The site on this Apibacter monooxygenase poses a problem of mixed chemistry. Its helices and loops present nonpolar side chains next to acids, bases and the exposed backbone of glycines, and an antibody Fv has to accommodate all of them at once.

Target sequence: MILIQLSFDFPPSMMGEELVKVGKDLADSINNEAGFISKIWTENPETGKAGGIYLFENKETAENYMDMHAKRIQGLGIEKFDVQYFSVNETLSKINRGI

Starting Fv: VH: QVQLVQSGAEVKKPGSSVKVSCKASGGSKAFLAIGWVRQAPGQGLEWVGSVVIMFEKINYARKFQGRVTITADKSSNIAYMELTSLRFEDTAVYYCARIKLNLKPTYKQPLLATLDVWGQGTTVTVSS VL: QSALTQPPSASGSPGQSVTISCTGTYNNVEYEFIVSWYQQHAGKVPKLMIFENSKRPSGVPDRFSGSKSGNTASLTVSGLQAEDEADYYCSSLIDVNLRYVFGGGTKLTVL

Computed backbone of the complex, before any changes:
């Protein structure tokens, strides 16, 4: 199980309800991606950062998705972003209902 | 229900410049993208360039590189296209159009886009 | 060149079908050939008729249809009517940076 941490600068005015309006179709579409388990959409209007916490079954499917998605967000105008990959400690994470 | 309203017609001399505006209203402001297309009299449609307004991401057609400047005012949702060193062959109608993005592509591409809403056009006449 | 090639003209009689082609001049395996079609009556603003090769926007009659085979896209106008007399342009997105190319246009005449 692989976790992706994505972060980028994003206008606070486009967060919250505005992000829901434009992000719903994108949120629906990821449900059909190979190896996708879950996504938590993250935003912080005080710092002007947005992104997501993604869970994928394996590294191959996580990388395949993020390689495509990175190009997508660049095309939208988000050219600077941070992507980090982690293995999930499943035993500990299940104790706290993280998975 | 996006609407695009452009600035009025302009008559310019060779060697001068022109700045055309395109104000977007209605619809969601997130990822609003505007393309610029020109059409000389009796000629076809020609791509000039684009801007994603909120991020000021700008791209130009190679033909116009160095003569065109595309800008945006995020607070008012206005895109601008400025063309410098005007020539007689720059006489054309200049359109802005909304670039509608498909974020759920069914193809190899990370995104797809179409020009679904067009402004009324701005006639620029270059004459001495 | 990343040009799109269209015939300069096409014609048909009322009630018939006309097909207009749009051919990409290169095979781009990294960016699939996907076209949109625009109709422009004389002195009017272009109107989107077909996108993503074969999809119709709301309000476009189903007698307008699109298809693609390899690097050639086709717009078919069936049940031809006098009001279909216009210029038709194909276009394609050539990269993720929202760069487009247009075909040279096809003048459709209804005889």
């Amino acid at each position: 199980m692989i976790l992706i941490q994505l972060s980028f600068d994003f206008p606070p005015s486009m967060m919250g309800e505005e992000l829901v309006k434009v992000g719903k179709d994108l949120a629906d579409s990821i449900n059909n991606e190979a190896g996708f388990i879950s996504k938590i959409w993250t935003e912080n209007p005080e710092t002007g950062k947005a992104g997501g916490i993604y869970l994928f079954e394996n590294k191959e499917t996580a990388e395949n998705y993020m390689d495509m998605h990175a190009k997508r967000i660049q095309g939208l105008g988000i050219e600077k972003f941070d992507v980090q990959y982690f293995s999930v400690n499943e035993t500990l994470s299940k104790i706290n209902r993280g998975i | 229900q996006v609407q695009l309203v452009q600035s009025g017609a302009e008559v310019k001399k060779p060697g001068s410049s022109v700045k055309v505006s395109c104000k977007a209203s209605g619809g969601s402001k997130a990822f609003l993208a505007i393309g610029w297309v020109r059409q000389a009299p009796g000629q076809g449609l020609e791509w000039v360039g684009s801007v994603v307004i909120m991020f000021e991401k700008i791209n130009y057609a190679r033909k116009f590189q160095g003569r065109v400047t595309i800008t945006a005012d995020k607070s008012s949702n206005i895109a601008y296209m400025e063309l410098t060193s005007l020539r007689f062959e720059d006489t054309a109608v200049y359109y802005c159009a909304r670039i509608k993005l498909n974020l759920k592509p069914t193809y190899k591409q990370p995104l797809l886009a179409t020009l679904d809403v067009w402004g009324q056009g701005t006639t620029v006449t270059v004459s001495s | 060149q990343s040009a799109l090639t269209q015939p300069p003209s096409a014609s048909g009689s009322p009630g018939q079908s006309v097909t207009i082609s749009c051919t990409g001049t290169y095979n781009n395996v990294e960016y699939e050939f996907i076209v949109s079609w625009y109709q422009q009556h004389a002195g009017k603003v272009p109107k989107l008729m077909i996108f993503e090769n074969s999809k119709r926007p709301s309000g476009v009659p189903d007698r307008f249809s699109g298809s693609k085979s390899g690097n050639t896209a086709s717009l078919t106008v069936s049940g031809l009517q006098a009001e279909d007399e216009a210029d038709y342009y194909c276009s394609s997105l050539i990269d993720v940076n929202l760069r487009y190319v247009f075909g040279g246009g096809t003048k459709l005449t209804v005889l």

All structures and changes in binding described here are computed, and none is measured. Antibody residues carry H: or L: for the heavy or light chain and are numbered sequentially along each; unprefixed residues belong to the target. Each step mutates the best design so far, called the reference, and is compared with it.

In the starting model, residues from all three heavy-chain CDRs converge on Leu76. CDR-H1 and CDR-H2 also cover Phe10, Pro11, Met14 and Val22, while CDR-H3 reaches Asp25, Met68 and Arg72.

## Step 1: Two lysines in CDR-H3

The mutant with H:Lys100Asp and H:Lys104Asn is classified as neutral for predicted affinity. H:100 makes no lasting target contact with either charge, and H:Asn104 lies against Asp25 and Ser29 just as the lysine does. Neither positive charge seems essential, and the starting design remains the reference.

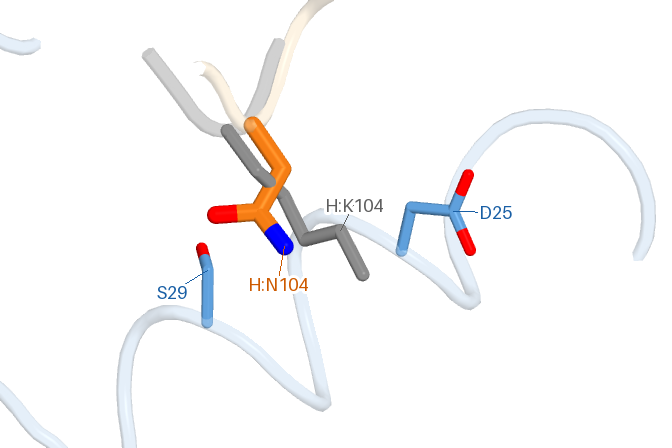
H:Lys104Asn beside Asp25 and Ser29, with the old side chain gray, the new one orange and target residues blue. Each close-up shows one of several predicted models, with close polar atoms joined by dashes; the description keeps to bonds found in a majority of the models.

## Step 2: Late in CDR-H3

The computed effect of H:Pro110Arg with H:Leu111Ile, judged against the reference, is neutral. The arginine gains a salt bridge to Glu33 and a backbone hydrogen bond to Arg72, but gives up the proline's packing on Lys71 and Arg72. The isoleucine keeps Arg72 and Leu76 while losing Gly75. Gains and losses may cancel, and neither mutation is kept.

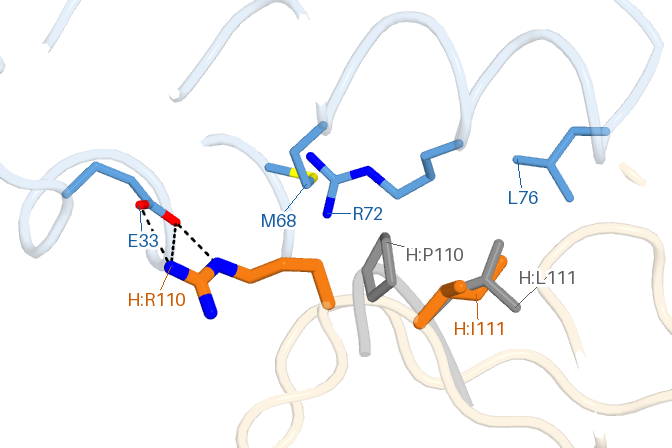
H:Pro110Arg and H:Leu111Ile with Glu33, Met68, Arg72 and Leu76, the old binder overlaid on the new pose.

## Step 3: CDR-H3 and CDR-L3

Together, H:Leu101Phe and L:Ile94Leu boost predicted affinity for the target. H:101 rests on Leu76 before and after, and L:94 has no stable contact either way. A broad ring may cover Leu76 more fully, but the contacts do not establish this or separate the two mutations. Both enter the reference, although H:Lys57 loses its salt bridge to Glu79 and H:Leu103 its backbone hydrogen bond to Arg72.

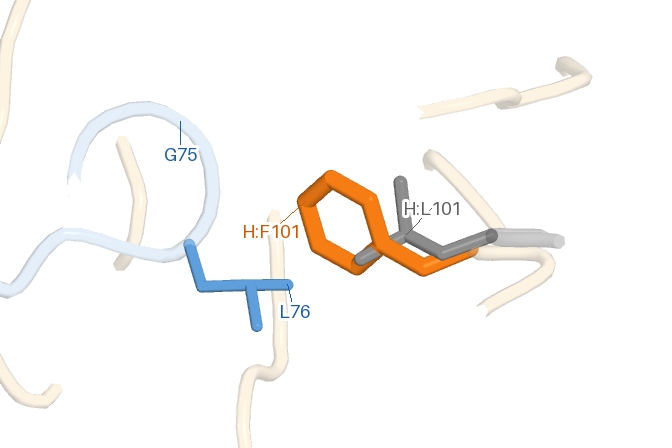
H:Leu101Phe beside Gly75 and Leu76.

## Step 4: A hydroxyl and a guanidinium

Basically, H:Phe101Tyr with H:Lys104Arg pushes modelled binding downward. The tyrosine still sits on Leu76, whereas H:104 leaves Asp25 and hydrogen-bonds to Arg72 through its backbone. Nearby, H:Pro110 loses Lys71. A shift in CDR-H3 could be the cost, even though H:Tyr107 gains a hydrogen bond to Glu33. The pair is discarded.

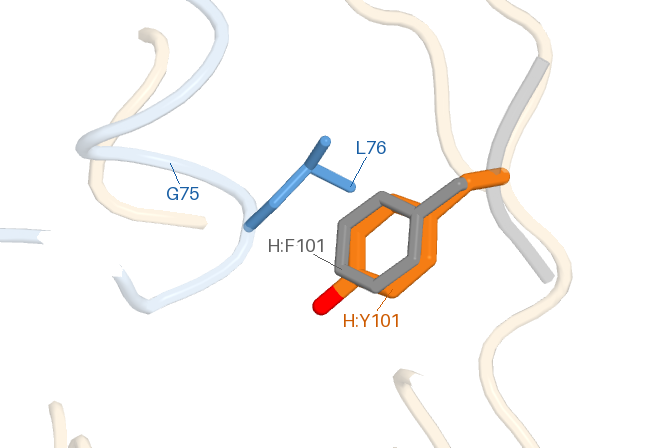
H:Phe101Tyr near Gly75 and Leu76.

## Step 5: Methionines in CDR-H2

The variant with H:Val52Met and H:Lys57Met is expected to bind far more weakly than the reference. H:52 still touches Leu76. H:Met57 lies over Gly75 and Gly77, but lacks the lysine's hydrogen bond to the Gln74 backbone and its contact with Glu79. An amine suits a spot between a carbonyl and an acid, so its removal is a plausible cause, though added bulk at H:52 may contribute. Both are dropped.

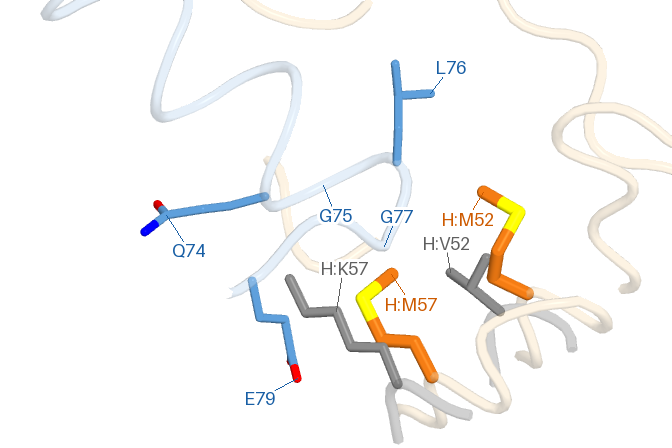
H:Lys57Met and H:Val52Met along the target stretch from Gln74 to Glu79.

## Step 6: CDR-H1 and CDR-H3

For H:Ser28Ala with H:Phe101Tyr, the predicted affinity shows no departure from the reference. H:28 only grazes Glu18 and Val22 in either form. H:Tyr101 now adds packing on Gly75 and a hydrogen bond to its backbone, while H:Leu111 loses Leu76, perhaps an even trade. Tyrosine appears tolerable, which casts suspicion on H:Lys104Arg in step 4. The reference stands.

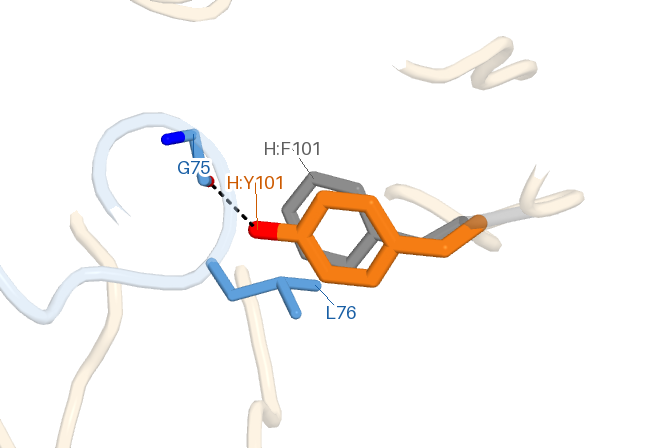
H:Phe101Tyr with Gly75 and Leu76.

## Step 7: Two neighbors of Leu76

Combining H:Val52Ile and H:Phe101Tyr gives a mutant classified as affinity-neutral in the prediction. Isoleucine preserves the valine's contact with Leu76, so one extra carbon seems to fit. The tyrosine again bonds to the Gly75 backbone, and H:Leu111 again loses Leu76. Neither mutation is adopted.

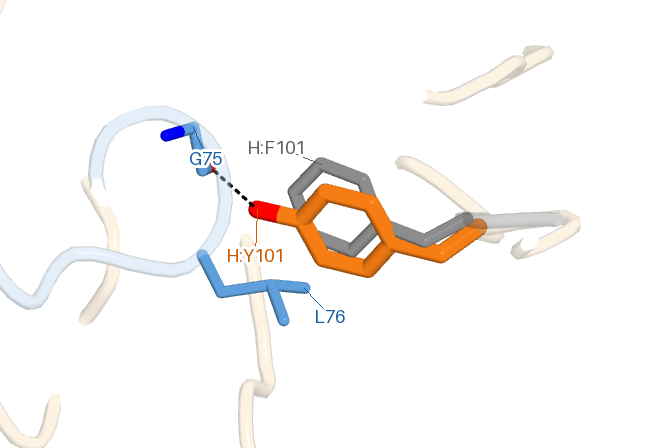
H:Phe101Tyr next to Gly75 and Leu76.

## Step 8: Position 31 in both chains

Relative to the reference, the effect of H:Phe31Tyr with L:Tyr31Arg is a reduction in predicted binding. H:Phe31 spans Phe10, Met14, Val22 and Leu76, but the tyrosine retains only Met14 and Val22. L:31 has no persistent contact before or after. The likelier explanation is that a hydroxyl fits poorly in this nonpolar cluster, and the pair is set aside.

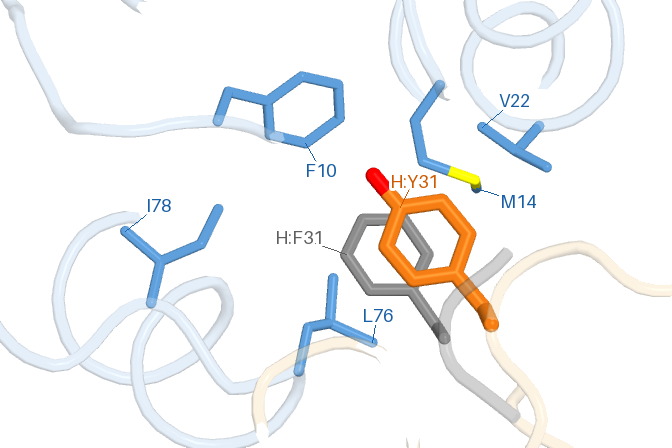
H:Phe31Tyr among Phe10, Met14, Val22, Leu76 and Ile78.

## Step 9: The edge of the interface

The H:Pro105Arg and L:Tyr100Phe mutations jointly raise computed affinity. The proline only brushes Ser29 and Arg72, and neither the arginine nor either ring at L:100 holds a target contact. The contacts therefore leave the gain unexplained, although an effect on loop shape is conceivable. Both mutations join the reference.

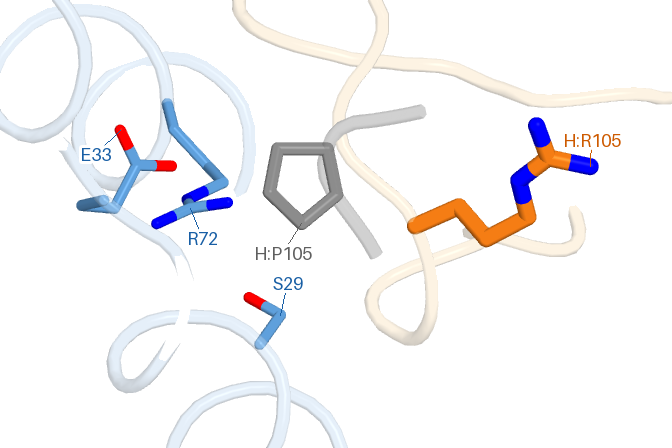
H:Pro105Arg with Ser29, Glu33 and Arg72.

## Step 10: Moving a charge

In short, H:Leu103Lys with H:Lys104Gln drives predicted binding sharply downward. H:Leu103 nestles against Leu26 and Leu76, whereas lysine loses both and hardly reaches Asp25. H:Gln104 also lets go of Asp25. Since step 1 tolerates an uncharged H:104, the missing hydrophobic contact at H:103 is the stronger suspect. Neither change is retained.

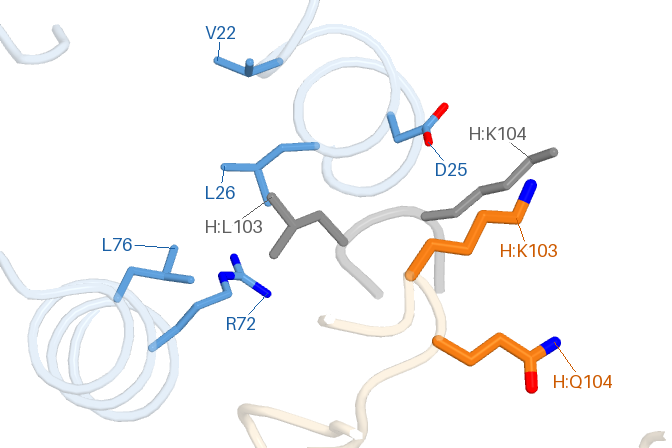
H:Leu103Lys and H:Lys104Gln near Val22, Asp25, Leu26, Arg72 and Leu76.

## Step 11: A ring and an amide

The variant carrying H:Leu103Tyr and H:Lys104Asn is predicted to bind on par with the reference. Tyrosine keeps Leu26 and Leu76 and adds Asp25 and Arg72, while the asparagine makes no stable contact. CDR-H1 exchanges packing on Val22 for hydrogen bonds to Glu18. The contrast with step 10 supports a need for nonpolar surface at H:103, but the reference is unchanged.

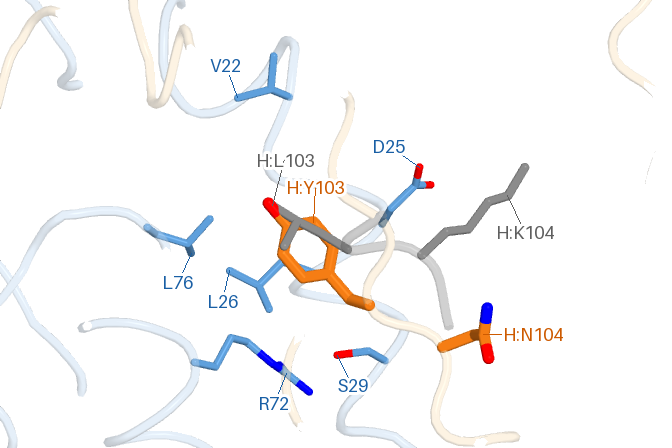
H:Leu103Tyr and H:Lys104Asn with Asp25, Leu26, Arg72, Leu76 and their neighbors.

## Step 12: Exchanging ring and charge

H:Phe31Arg with H:Lys57Phe shows a steep decline from the reference in modelled affinity. H:Arg31 keeps Val22 but abandons Phe10 and Leu76. H:Phe57 lies along Gln74, Gly75, Gly77 and Glu79, yet cannot donate the lysine's hydrogen bond. Each position seems to receive the chemistry that suits the other, so either could account for the loss. Both are rejected.

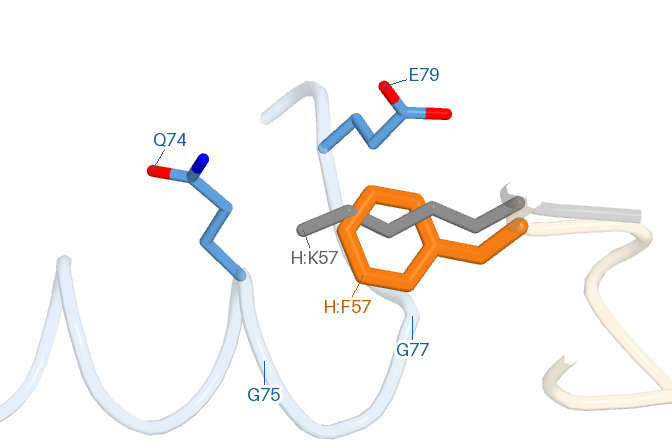
H:Lys57Phe against Gln74, Gly75, Gly77 and Glu79.

## Step 13: CDR-H2 and CDR-H3

The H:Phe55Lys and H:Leu111Val mutant is classified as strongly affinity-reducing in the prediction. Lysine keeps Gly77 and Ile78 and hydrogen-bonds to the Asp9 backbone, but forfeits the ring's contacts with Phe10 and Pro11. The shorter valine loses Leu76 and only skims Gly75. One polar bond apparently cannot repay the packing lost at two sites, and the reference holds.

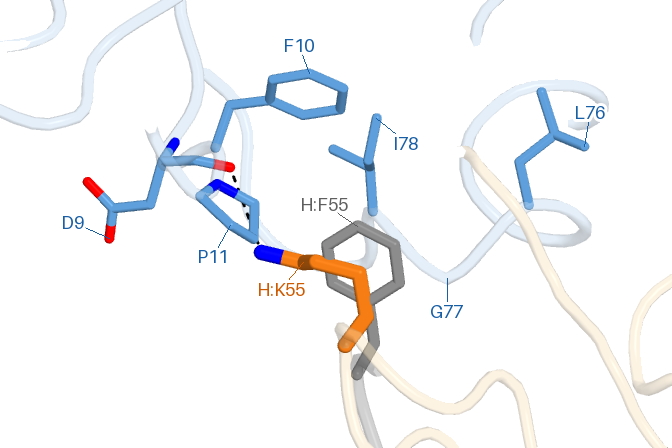
H:Phe55Lys with Asp9, Phe10, Pro11, Leu76, Gly77 and Ile78.

## Step 14: Back to H:110 and H:111

Judged against the reference, H:Pro110Tyr with H:Leu111Asn brings a large reduction in computed binding. Tyrosine retains the proline's contacts with Met68 and Lys71 but not Arg72. Asparagine, like valine before it, loses Leu76 and scarcely meets Gly75. This suggests that H:111 needs nonpolar bulk, though the tyrosine may share the blame. Neither is carried forward.

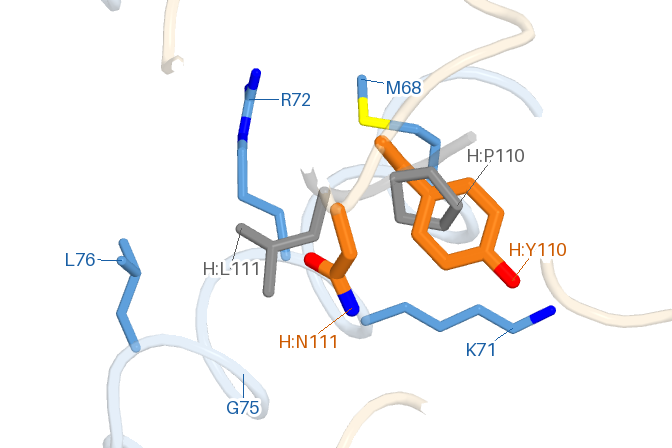
H:Pro110Tyr and H:Leu111Asn with Met68, Lys71, Arg72, Gly75 and Leu76.

## Step 15: Two reversions

Restoring starting residues through H:Phe101Leu and H:Arg105Pro compromises predicted affinity. H:101 still touches Leu76 and H:105 remains out of steady contact, so their contacts reveal little. Because both light-chain mutations stay in place, at least one of H:Phe101 and H:Arg105 appears to be useful. The reference keeps both.

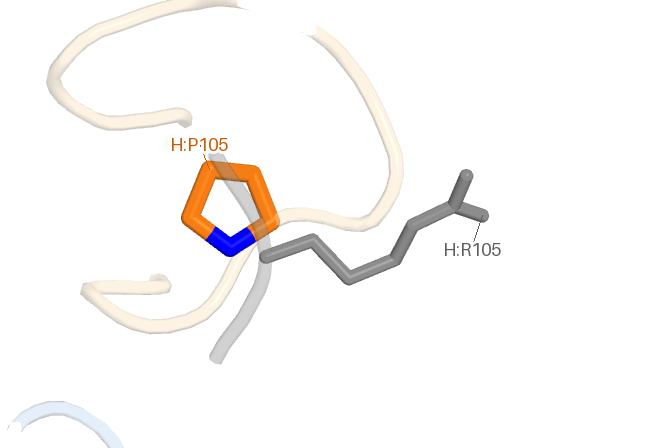
H:Arg105Pro, with no target residue close enough to be drawn.

## Step 16: Around Lys71

Essentially, H:Pro110Asp with L:Tyr31Asn leaves modelled binding where it is. Aspartate keeps only Lys71 of the proline's three partners, and L:31 loses a faint touch on the same lysine. H:Leu111 also slips off Leu76. An acid beside Lys71 might compensate, although no salt bridge appears. The reference stays.

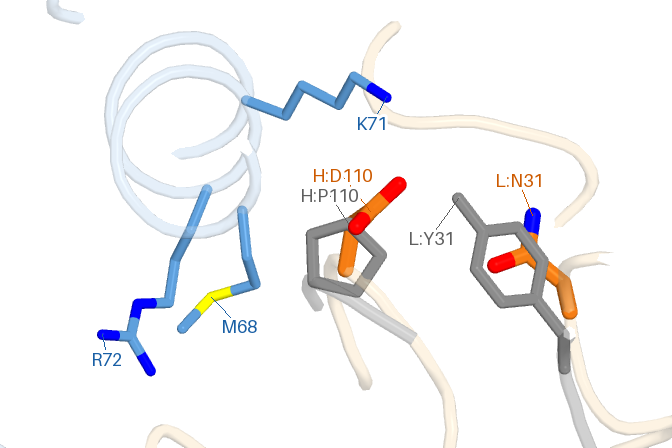
H:Pro110Asp and L:Tyr31Asn near Met68, Lys71 and Arg72.

## Step 17: A tyrosine and a methionine

The variant with H:Phe55Tyr and H:Pro110Met is expected to show much weaker binding than the reference. Like lysine in step 13, H:Tyr55 bonds to the Asp9 backbone and loses Phe10 and Pro11. H:Met110 makes only glancing contact with Met68, and H:Leu111 loses Leu76. The recurring pattern points toward H:55, without clearing the methionine. Both are discarded.

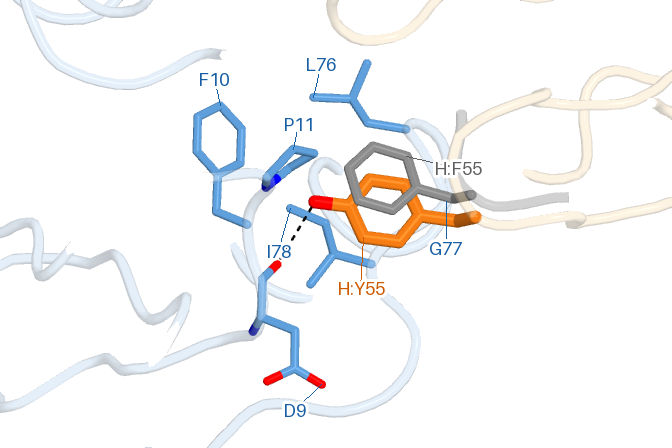
H:Phe55Tyr with Asp9, Phe10, Pro11, Leu76, Gly77 and Ile78.

## What the target asks of a binder

The best design overall comes from step 9 and carries H:Leu101Phe, H:Pro105Arg, L:Ile94Leu and L:Tyr100Phe. It is predicted to bind far better than the starting Fv, with a confidently modelled interface.

Final Fv: VH: QVQLVQSGAEVKKPGSSVKVSCKASGGSKAFLAIGWVRQAPGQGLEWVGSVVIMFEKINYARKFQGRVTITADKSSNIAYMELTSLRFEDTAVYYCARIKFNLKRTYKQPLLATLDVWGQGTTVTVSS VL: QSALTQPPSASGSPGQSVTISCTGTYNNVEYEFIVSWYQQHAGKVPKLMIFENSKRPSGVPDRFSGSKSGNTASLTVSGLQAEDEADYYCSSLLDVNLRFVFGGGTKLTVL

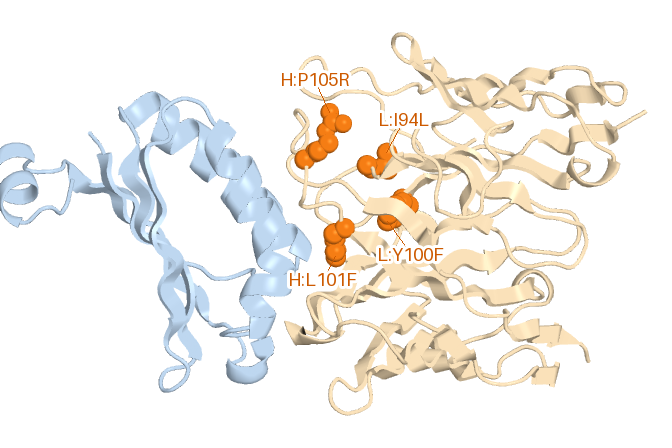
The final complex, with the target pale blue, the binder pale orange and side chains that differ from the start as orange spheres.

The predictions favor a hydrophobic collar around Leu76: valine or isoleucine at H:52, phenylalanine or tyrosine at H:101, leucine or tyrosine at H:103, and leucine or isoleucine at H:111. They also favor phenylalanine at H:31 and H:55 to cover Phe10 and its neighbors, and lysine at H:57 between the Gln74 backbone and Glu79. H:Arg105 and the two CDR-L3 mutations are worth keeping, though none has a steady target contact. There is more latitude at H:104, which accepts asparagine, and H:110, which accepts arginine or aspartate.

Since every mutation is tested with a partner, these preferences remain inferences. They argue against hydroxyls or charges at H:31 and H:55, a charge at H:103, a smaller or polar H:111, and a nonpolar H:57. Above all, the predictions favor preserving nonpolar packing over trading it for a new hydrogen bond.